The target was a transglutaminase domain-containing protein from an Armatimonadota bacterium.

Target sequence: MKDSEFTPYLKPTVYLNCDSPKIKAKSAEIVGKTKSAYSAAIAIRDWVHKNMSPQTDIGIARPATDVLAAKYGVCRDYAVLYAALARAAGIPTKVVAGLVYLNGSFYYHAWAESYIGKWVPFDATLADEFVDATHIKLTEGDAGDMFEMARVFGHLKAEIIYFD

Starting minibinder sequence: MTVFRFSPSLTGMIFRITRDDDPDDEQIVRVHPKRNDDGTYDLTVEGTDDPDIRAFAAFLFAAAFSASADALRIRDLF

A model of the two together, with the target as the first chain:
């Protein structure tokens, strides 16, 4: 029995088309014989991190099936592919956006949160970073909601030089 | 590790904002909150007329302000 609280984060959407046969098959292959939601989420994050190539200037929103076929993109595409694979594995997951602090600057960034007994962030783009220490979440939604922020903010960075 | 502490008394921030495709064209942008009678805030952004940089600066300030959860419900702006 799935509580109605989690249903919105398990159902397919236009961009998180987790009911696609290709997404289901890939998710099952990656998850394999993992024994917990946590280990499954880690396996998916690591697979997406290793199998996608970063590409600047992706100016269009793409569903997870297209991202899976192409295997390149920006942080939003990594988050979309991770989230679709995680939902296909039965892990409630949402795409989130905010800021990441790297090398003295803040950048717009998108990643995911998955429910593994509690909501935990997973960032397939920056898999080596400690998310709690480098990421500030500001919003969540479907990948389409994130598209305009990525277009506007995705080529900007900022340093704080004063505050009181 | 940088730790940001924010409070209800936060009166302004200055950002150095740079584009990836023109790293020599940095913009110095100042954001000031102004509290309204109903407890909401208006943000004044100075230093640029570029609407994208103004939006990014406001987004950055809102992130800093929301870390001070007692002072403002900035999350409703996003």
């Amino acid at each position: 029995m799935k509580d109605s609280e989690f249903t919105p984060y398990l159902k397919p959407t236009v961009y998180l088309n987790c009911d696609s046969p290709k997404i289901k098959a890939k998710s099952a292959e990656i998850v394999g014989k993992t024994k917990s939601a946590y280990s499954a989420a880690i396996a998916i994050r690591d697979w997406v991190h290793k199998n996608m190539s970063p590409q600047t200037d992706i100016g269009i929103a793409r569903p997870a099936t297209d991202v899976l076929a192409a295997k390149y993109g920006v942080c939003r595409d990594y988050a979309v592919l991770y989230a679709a694979l995680a939902r296909a594995a039965g892990i409630p997951t949402k795409v989130v956006a905010g800021l990441v602090y790297l090398n003295g600057s803040f950048y717009y960034h998108a990643w995911a949160e998955s429910y593994i007994g509690k909501w935990v962030p997973f960032d397939a783009t920056l898999a080596d970073e400690f998310v709690d220490a480098t990421h500030i979440k500001l919003t969540e939604g479907d990948a389409g909601d994130m598209f305009e922020m990525a277009r506007v903010f995705g080529h900007l960075k900022a340093e704080i030089i004063y505050f009181d | 590790m940088t730790v940001f502490r924010f409070s209800p008394s936060l009166t302004g921030m200055i950002f150095r904002i740079t584009r990836d495709d023109d790293p020599d064209d940095e913009q110095i942008v100042r954001v000031h909150p102004k509290r309204n009678d109903d407890g909401t805030y208006d943000l004044t952004v100075e230093g640029t007329d570029d609407p994208d940089i103004r939006a990014f600066a406001a987004f950055l300030f809102a992130a800093a302000f929301s870390a001070s959860a007692d002072a403002l419900r900035i999350r409703d702006l996003f």

All structures and binding effects described here were computed predictions, not measurements.

The first candidate swapped M to V at position 1 and I to W at position 17. It was far less likely to bind, by the model. In the starting design, the binder's M1 had rested on target A133, and I17, in its first strand, had lain against target L156 and A158. The candidate had no reliable placement on the target. The large ring of W may have crowded a space suited to I, though the two swaps could not be judged separately.

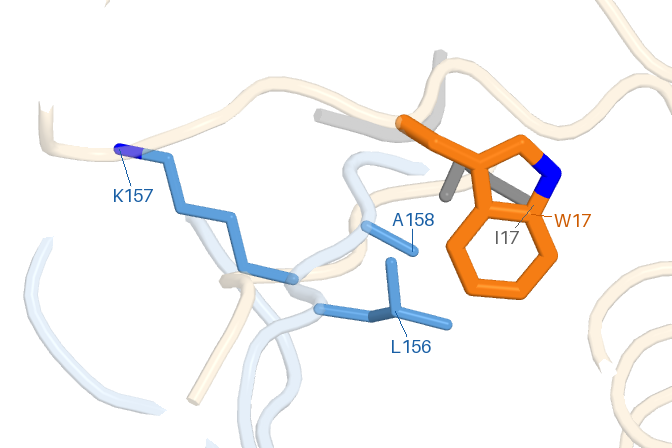
I to W at binder position 17 near target L156, K157 and A158, with the variant overlaid on the earlier pose; close-ups show old side chains in gray, new ones in orange and target residues in blue. Throughout, dashed lines are the polar contacts of just the one model drawn; the description keeps to bonds found in a majority of the models.

The next candidate carried R to M at position 19, L to M at position 60 and A to F at position 63. Predicted affinity was much lower. Binder R19 had touched target L156, while on the binder's first helix L60 had met target L99, F106 and A158, and A63 had met target L138. No dependable complex emerged. All the new side chains were hydrophobic, so oiliness alone was evidently insufficient; F may have needed more room than the small A had occupied.

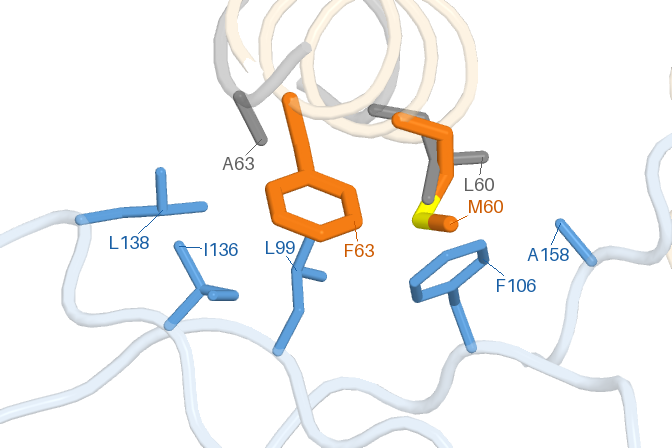
L to M at position 60 and A to F at position 63, with target L99, F106, I136, L138 and A158.

With R to H at position 16 and D to Y at position 20, the binder was predicted to bind more weakly. Its R16 had formed a salt bridge and a backbone hydrogen bond with target E159, and its loop residue D20 had bonded backbone to backbone with target H155. The model could not place this candidate with confidence. H, shorter than R and mostly uncharged, would be a poor partner for E159, but Y20 may also have contributed.

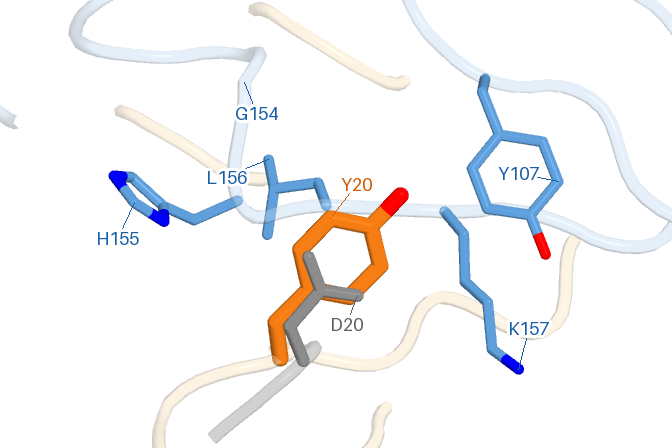
D to Y at position 20, beside target Y107, H155, L156 and K157.

Swapping L to H at position 10 and F to Y at position 59 left the binder less likely to bind, by the model. Binder L10 had only grazed target F163 and D164, whereas F59 had sat among target G98, L99, L138, M149 and F153. The new pose was uncertain. One plausible cost was putting a hydroxyl into that nonpolar patch, although H10 could not be cleared.

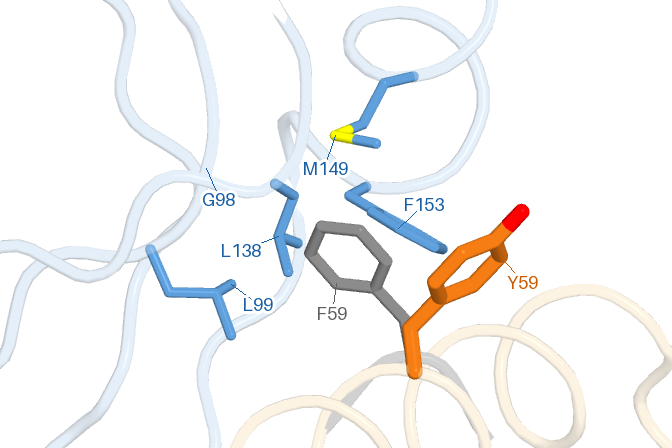
F to Y at position 59, among target G98, L99, L138, M149 and F153.

Another candidate combined I to V at position 14 with R to Y at position 16. Its predicted affinity was far lower. Binder I14 had paired with target I161 and Y162 through backbone hydrogen bonds and side-chain packing, and R16 had reached across I161 as well as pairing with E159. No convincing pose remained. Y could not supply the charge for the salt bridge, which made it a likelier culprit than the modest trimming of I to V.

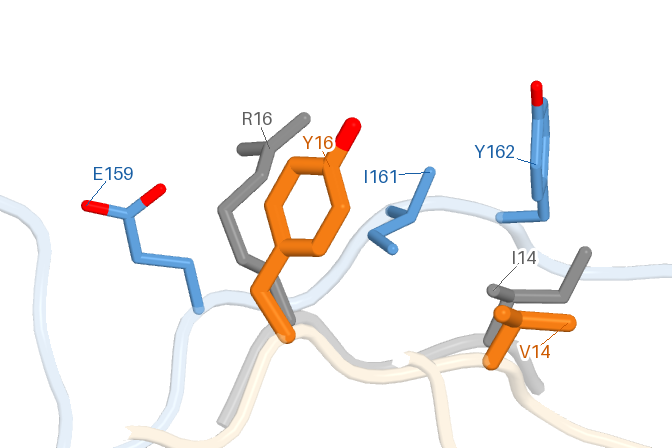
I to V at position 14 and R to Y at position 16, opposite target E159, I161 and Y162.

L to A at position 10 came with D to E at position 20, and the pair was predicted to bind more weakly than the incumbent, still the starting design. The first swap shortened a binder side chain that had skimmed target F163 and D164; the second lengthened the acid beside target H155. The candidate found no trustworthy position, and the old contacts did not explain why.

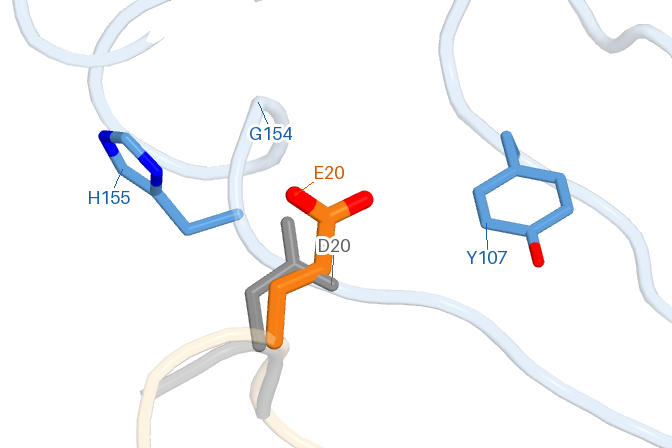
D to E at position 20, near target Y107, G154 and H155.

I to V at position 14 was then tested alone. Predicted affinity was about the same, and the swap was not kept. Binder V14 preserved the backbone bonds and packing with target I161 and Y162, while elsewhere binder M1 left target A133. Both I and V are branched residues well suited to strands. This tolerance pointed to Y16 as the main liability in the earlier pairing.

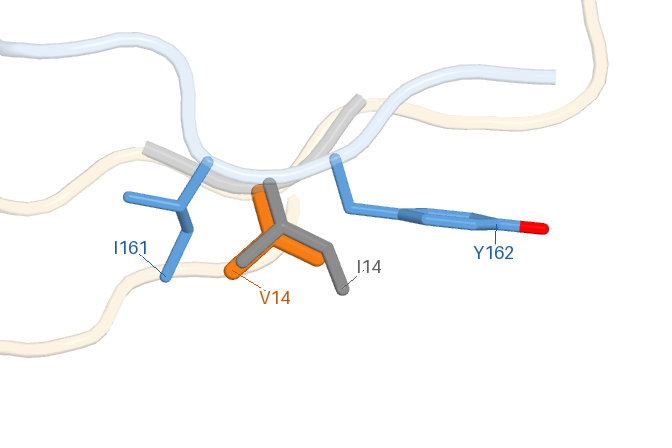
I to V at position 14, against target I161 and Y162.

A to I at position 55, on its own, made the binder less likely to bind, by the model. The helix residue A55 had lain against target F153, and with I in its place the complex was no longer reliably modelled. Probably the helix approached that ring too closely to admit a larger, branched side chain.

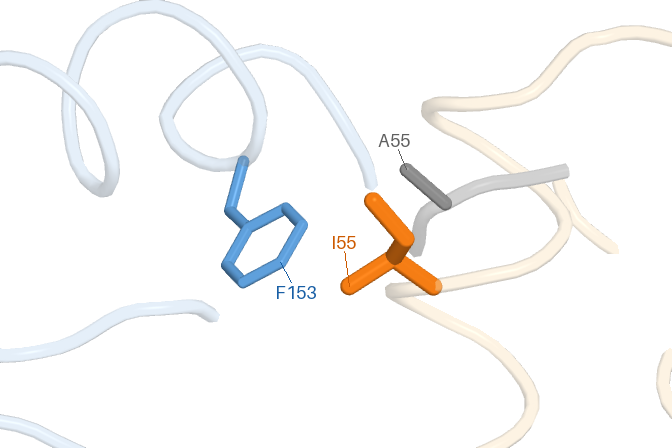
A to I at position 55, next to target F153.

After D to L at position 20, the binder was predicted to bind more tightly, and this candidate became the incumbent. Binder D20 had touched only target H155. L20 kept the backbone bond there and also packed against target Y107, L156 and K157, although binder R19 lost its touch on L156. The site appeared to favor a medium-sized nonpolar group, able to lie against rings and the carbon stem of a lysine. That reading fitted the earlier candidates with charged E or bulky Y here, though each had carried a second swap.

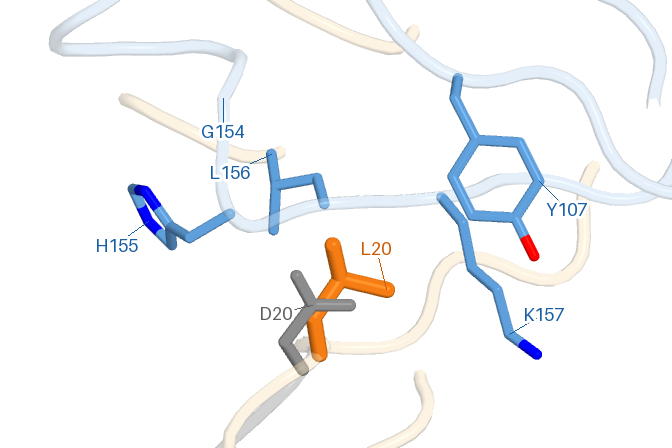
D to L at position 20, with target Y107, H155, L156 and K157.

The following candidate brought I to M at position 14, R to P at position 16 and L to Y at position 60. It was predicted to bind far more weakly than the incumbent. Binder I14 and R16 had paired with the target strand at E159, I161 and Y162, and L60 had met target L99 and A158. No credible pose was found. P lacks both the positive charge and the backbone NH of R, so it could have disrupted the salt bridge and strand pairing together, but the other swaps may have shared the blame.

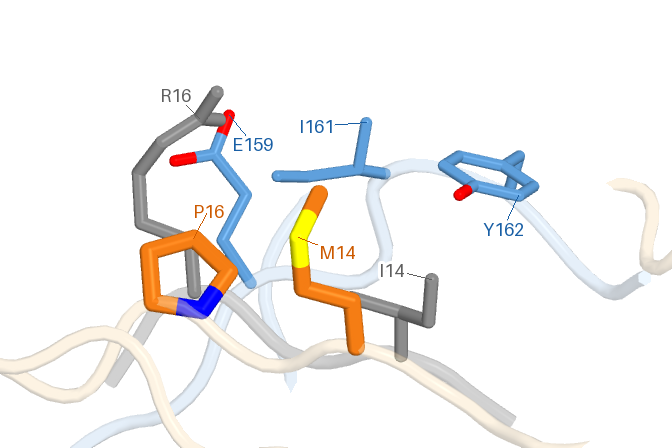
R to P at position 16 and I to M at position 14, facing target E159, I161 and Y162.

For F to Y at position 56, predicted affinity was much lower. Binder F56 had nestled against target F153, L156 and the stem of K157; with Y, the model lost any clear placement. The sole difference was a hydroxyl, suggesting that this largely nonpolar pocket had no room or no hydrogen-bond partner for it.

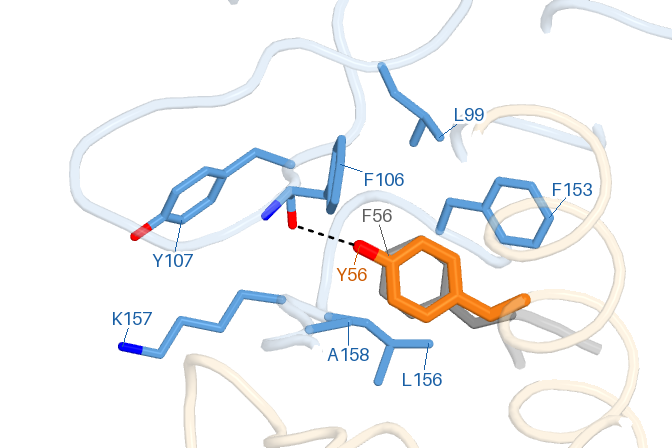
F to Y at position 56, surrounded by target L99, F106, F153, L156, K157 and A158.

A candidate with I to R at position 14, I to E at position 17 and F to Y at position 78 was far less likely to bind, by the model. In the incumbent, these binder residues had packed against target I161 and Y162, L156, and F153, respectively. The new complex was too uncertain to read. Each swap put a charged or polar group where a hydrophobic contact had been, a plausible cost that could not be assigned to any one of them.

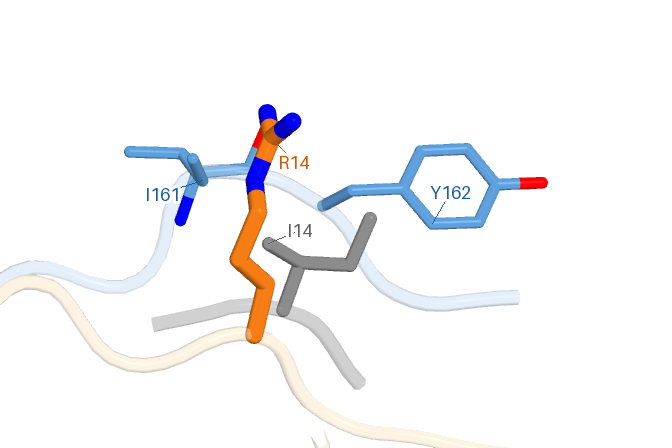
I to R at position 14 beside target I161 and Y162, with the variant overlaid on the earlier pose.

I to V at position 14 returned alongside F to V at position 59. Predicted affinity was higher, and both swaps passed into the incumbent. Binder V14 held the same contacts as I14. V59 kept target F153 but gave up L99, L138 and M149. Elsewhere, binder I17 and F56 gained target A158 and G12 gained a backbone-to-backbone bond with target D164, while binder F6 and A63 lost target I160 and L138. Since V14 alone had made little difference in the starting design, V59 was the likelier source of the gain, perhaps by letting the binder settle more snugly.

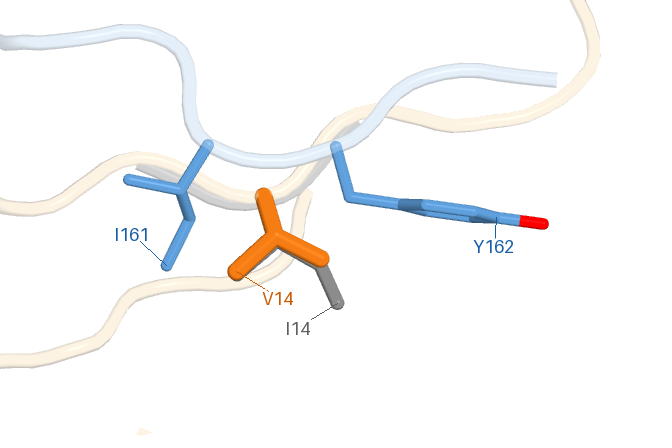
I to V at position 14, alongside target I161 and Y162.

Next came I to A at position 17, D to S at position 52 and F to M at position 56. This candidate was predicted to bind much more weakly. Binder A17 lost target L156 and A158 and merely brushed K157. M56 retained target F153, L156 and A158 but not L99 or K157, and binder L60 also left L99. S52 added a hydrogen bond to the backbone of target V152, and binder F15 and V59 picked up target A158 and L138. Those gains apparently did not offset the thinner packing around positions 17 and 56, though no swap was isolated.

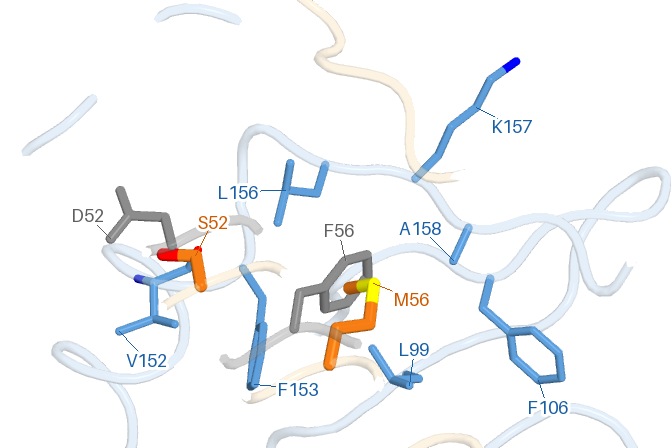
F to M at position 56 and D to S at position 52, with target L99, V152, F153, L156 and A158.

G to Q at position 12 together with F to L at position 56 made the binder more likely to bind, by the model, and both were carried forward. Binder Q12 kept the backbone pairing with target D164, and its new side chain packed against Y162 and D164 and offered D164 a hydrogen bond. L56 held target L99, F153, L156 and A158, releasing only K157. Binder T11 also gained backbone bonds with D164, and V59 reached target L138. The pocket at position 56 thus seemed not to need a ring, though the gain could have come from either swap.

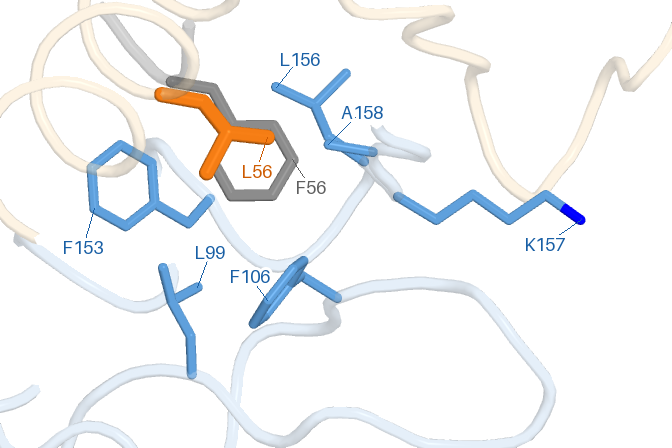
F to L at position 56, among target L99, F106, F153, L156 and A158.

With M to G at position 1, S to I at position 9 and I to V at position 53, the binder was predicted to bind more tightly, giving a new incumbent. Binder position 1 had no stable target contact before or after, position 9 still only skimmed target D164, and V53 rested on target L156 as I53 had. The contacts did not account for the improvement.

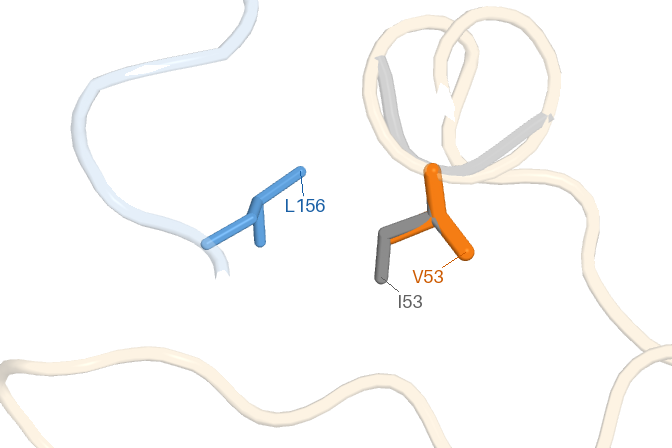
I to V at position 53, against target L156.

F to Y at position 4 left predicted affinity essentially unchanged, and the incumbent stayed. This binder loop residue had touched target F106 and I160 in the starting design, but by now neither F nor Y made lasting contact, so the hydroxyl probably had little to affect.

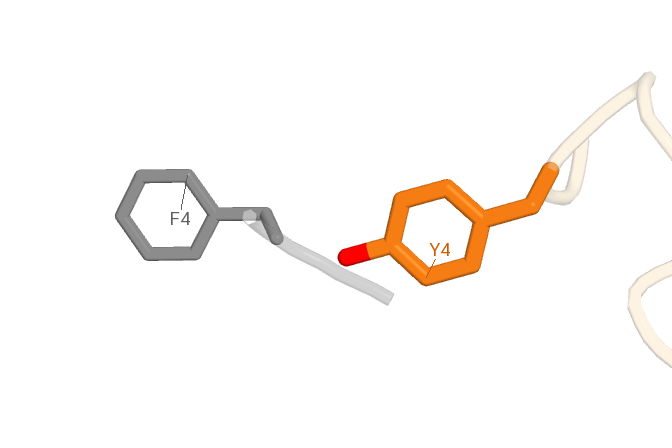
F to Y at position 4, with the old binder overlaid on the new pose and no target residue near enough to draw.

The best design overall carried binder G1, I9, Q12, V14, L20, V53, L56 and V59. It had a confidently modelled interface and was predicted to bind far more tightly than the starting design.

Final sequence: GTVFRFSPILTQMVFRITRLDDPDDEQIVRVHPKRNDDGTYDLTVEGTDDPDVRALAAVLFAAAFSASADALRIRDLF

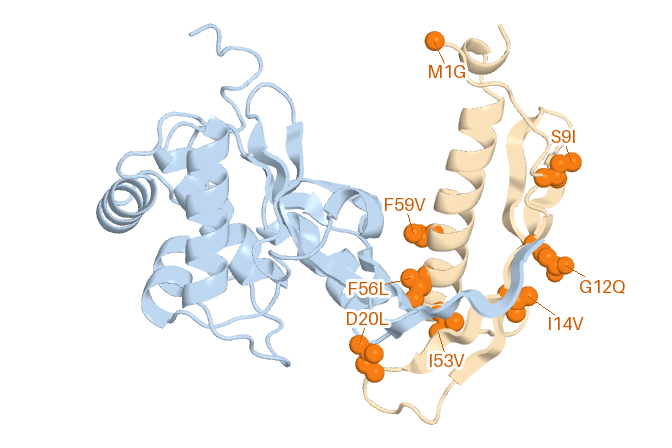
The whole final complex, with the target in pale blue, the binder in pale orange and side chains that differ from the start as orange spheres.

The predictions favored a binder whose strand, from T11 to T18, paired with the target's edge from K157 to D164. Along it they favored branched V or I at position 14 over target I161 and Y162, positively charged R16 opposite target E159, and I17 against target L156 and A158. Q12 suited target Y162 and D164, though it was never tested alone. Just beyond the strand, nonpolar L20 beside target Y107 and H155 gave the clearest single-swap gain.

On the binder's helix, the predictions favored compact hydrophobic side chains: V53 on target L156, small A55 on F153, L56 among L99, F153, L156 and A158, V59 on L138 and F153, and L60 on L99 and F106. The clearest things to avoid were I at position 55 and Y at position 56. On evidence from combined swaps only, the predictions also disfavored replacing R16, charging position 14, enlarging, shrinking or charging position 17, and putting Y at positions 59 or 60 or F at position 63.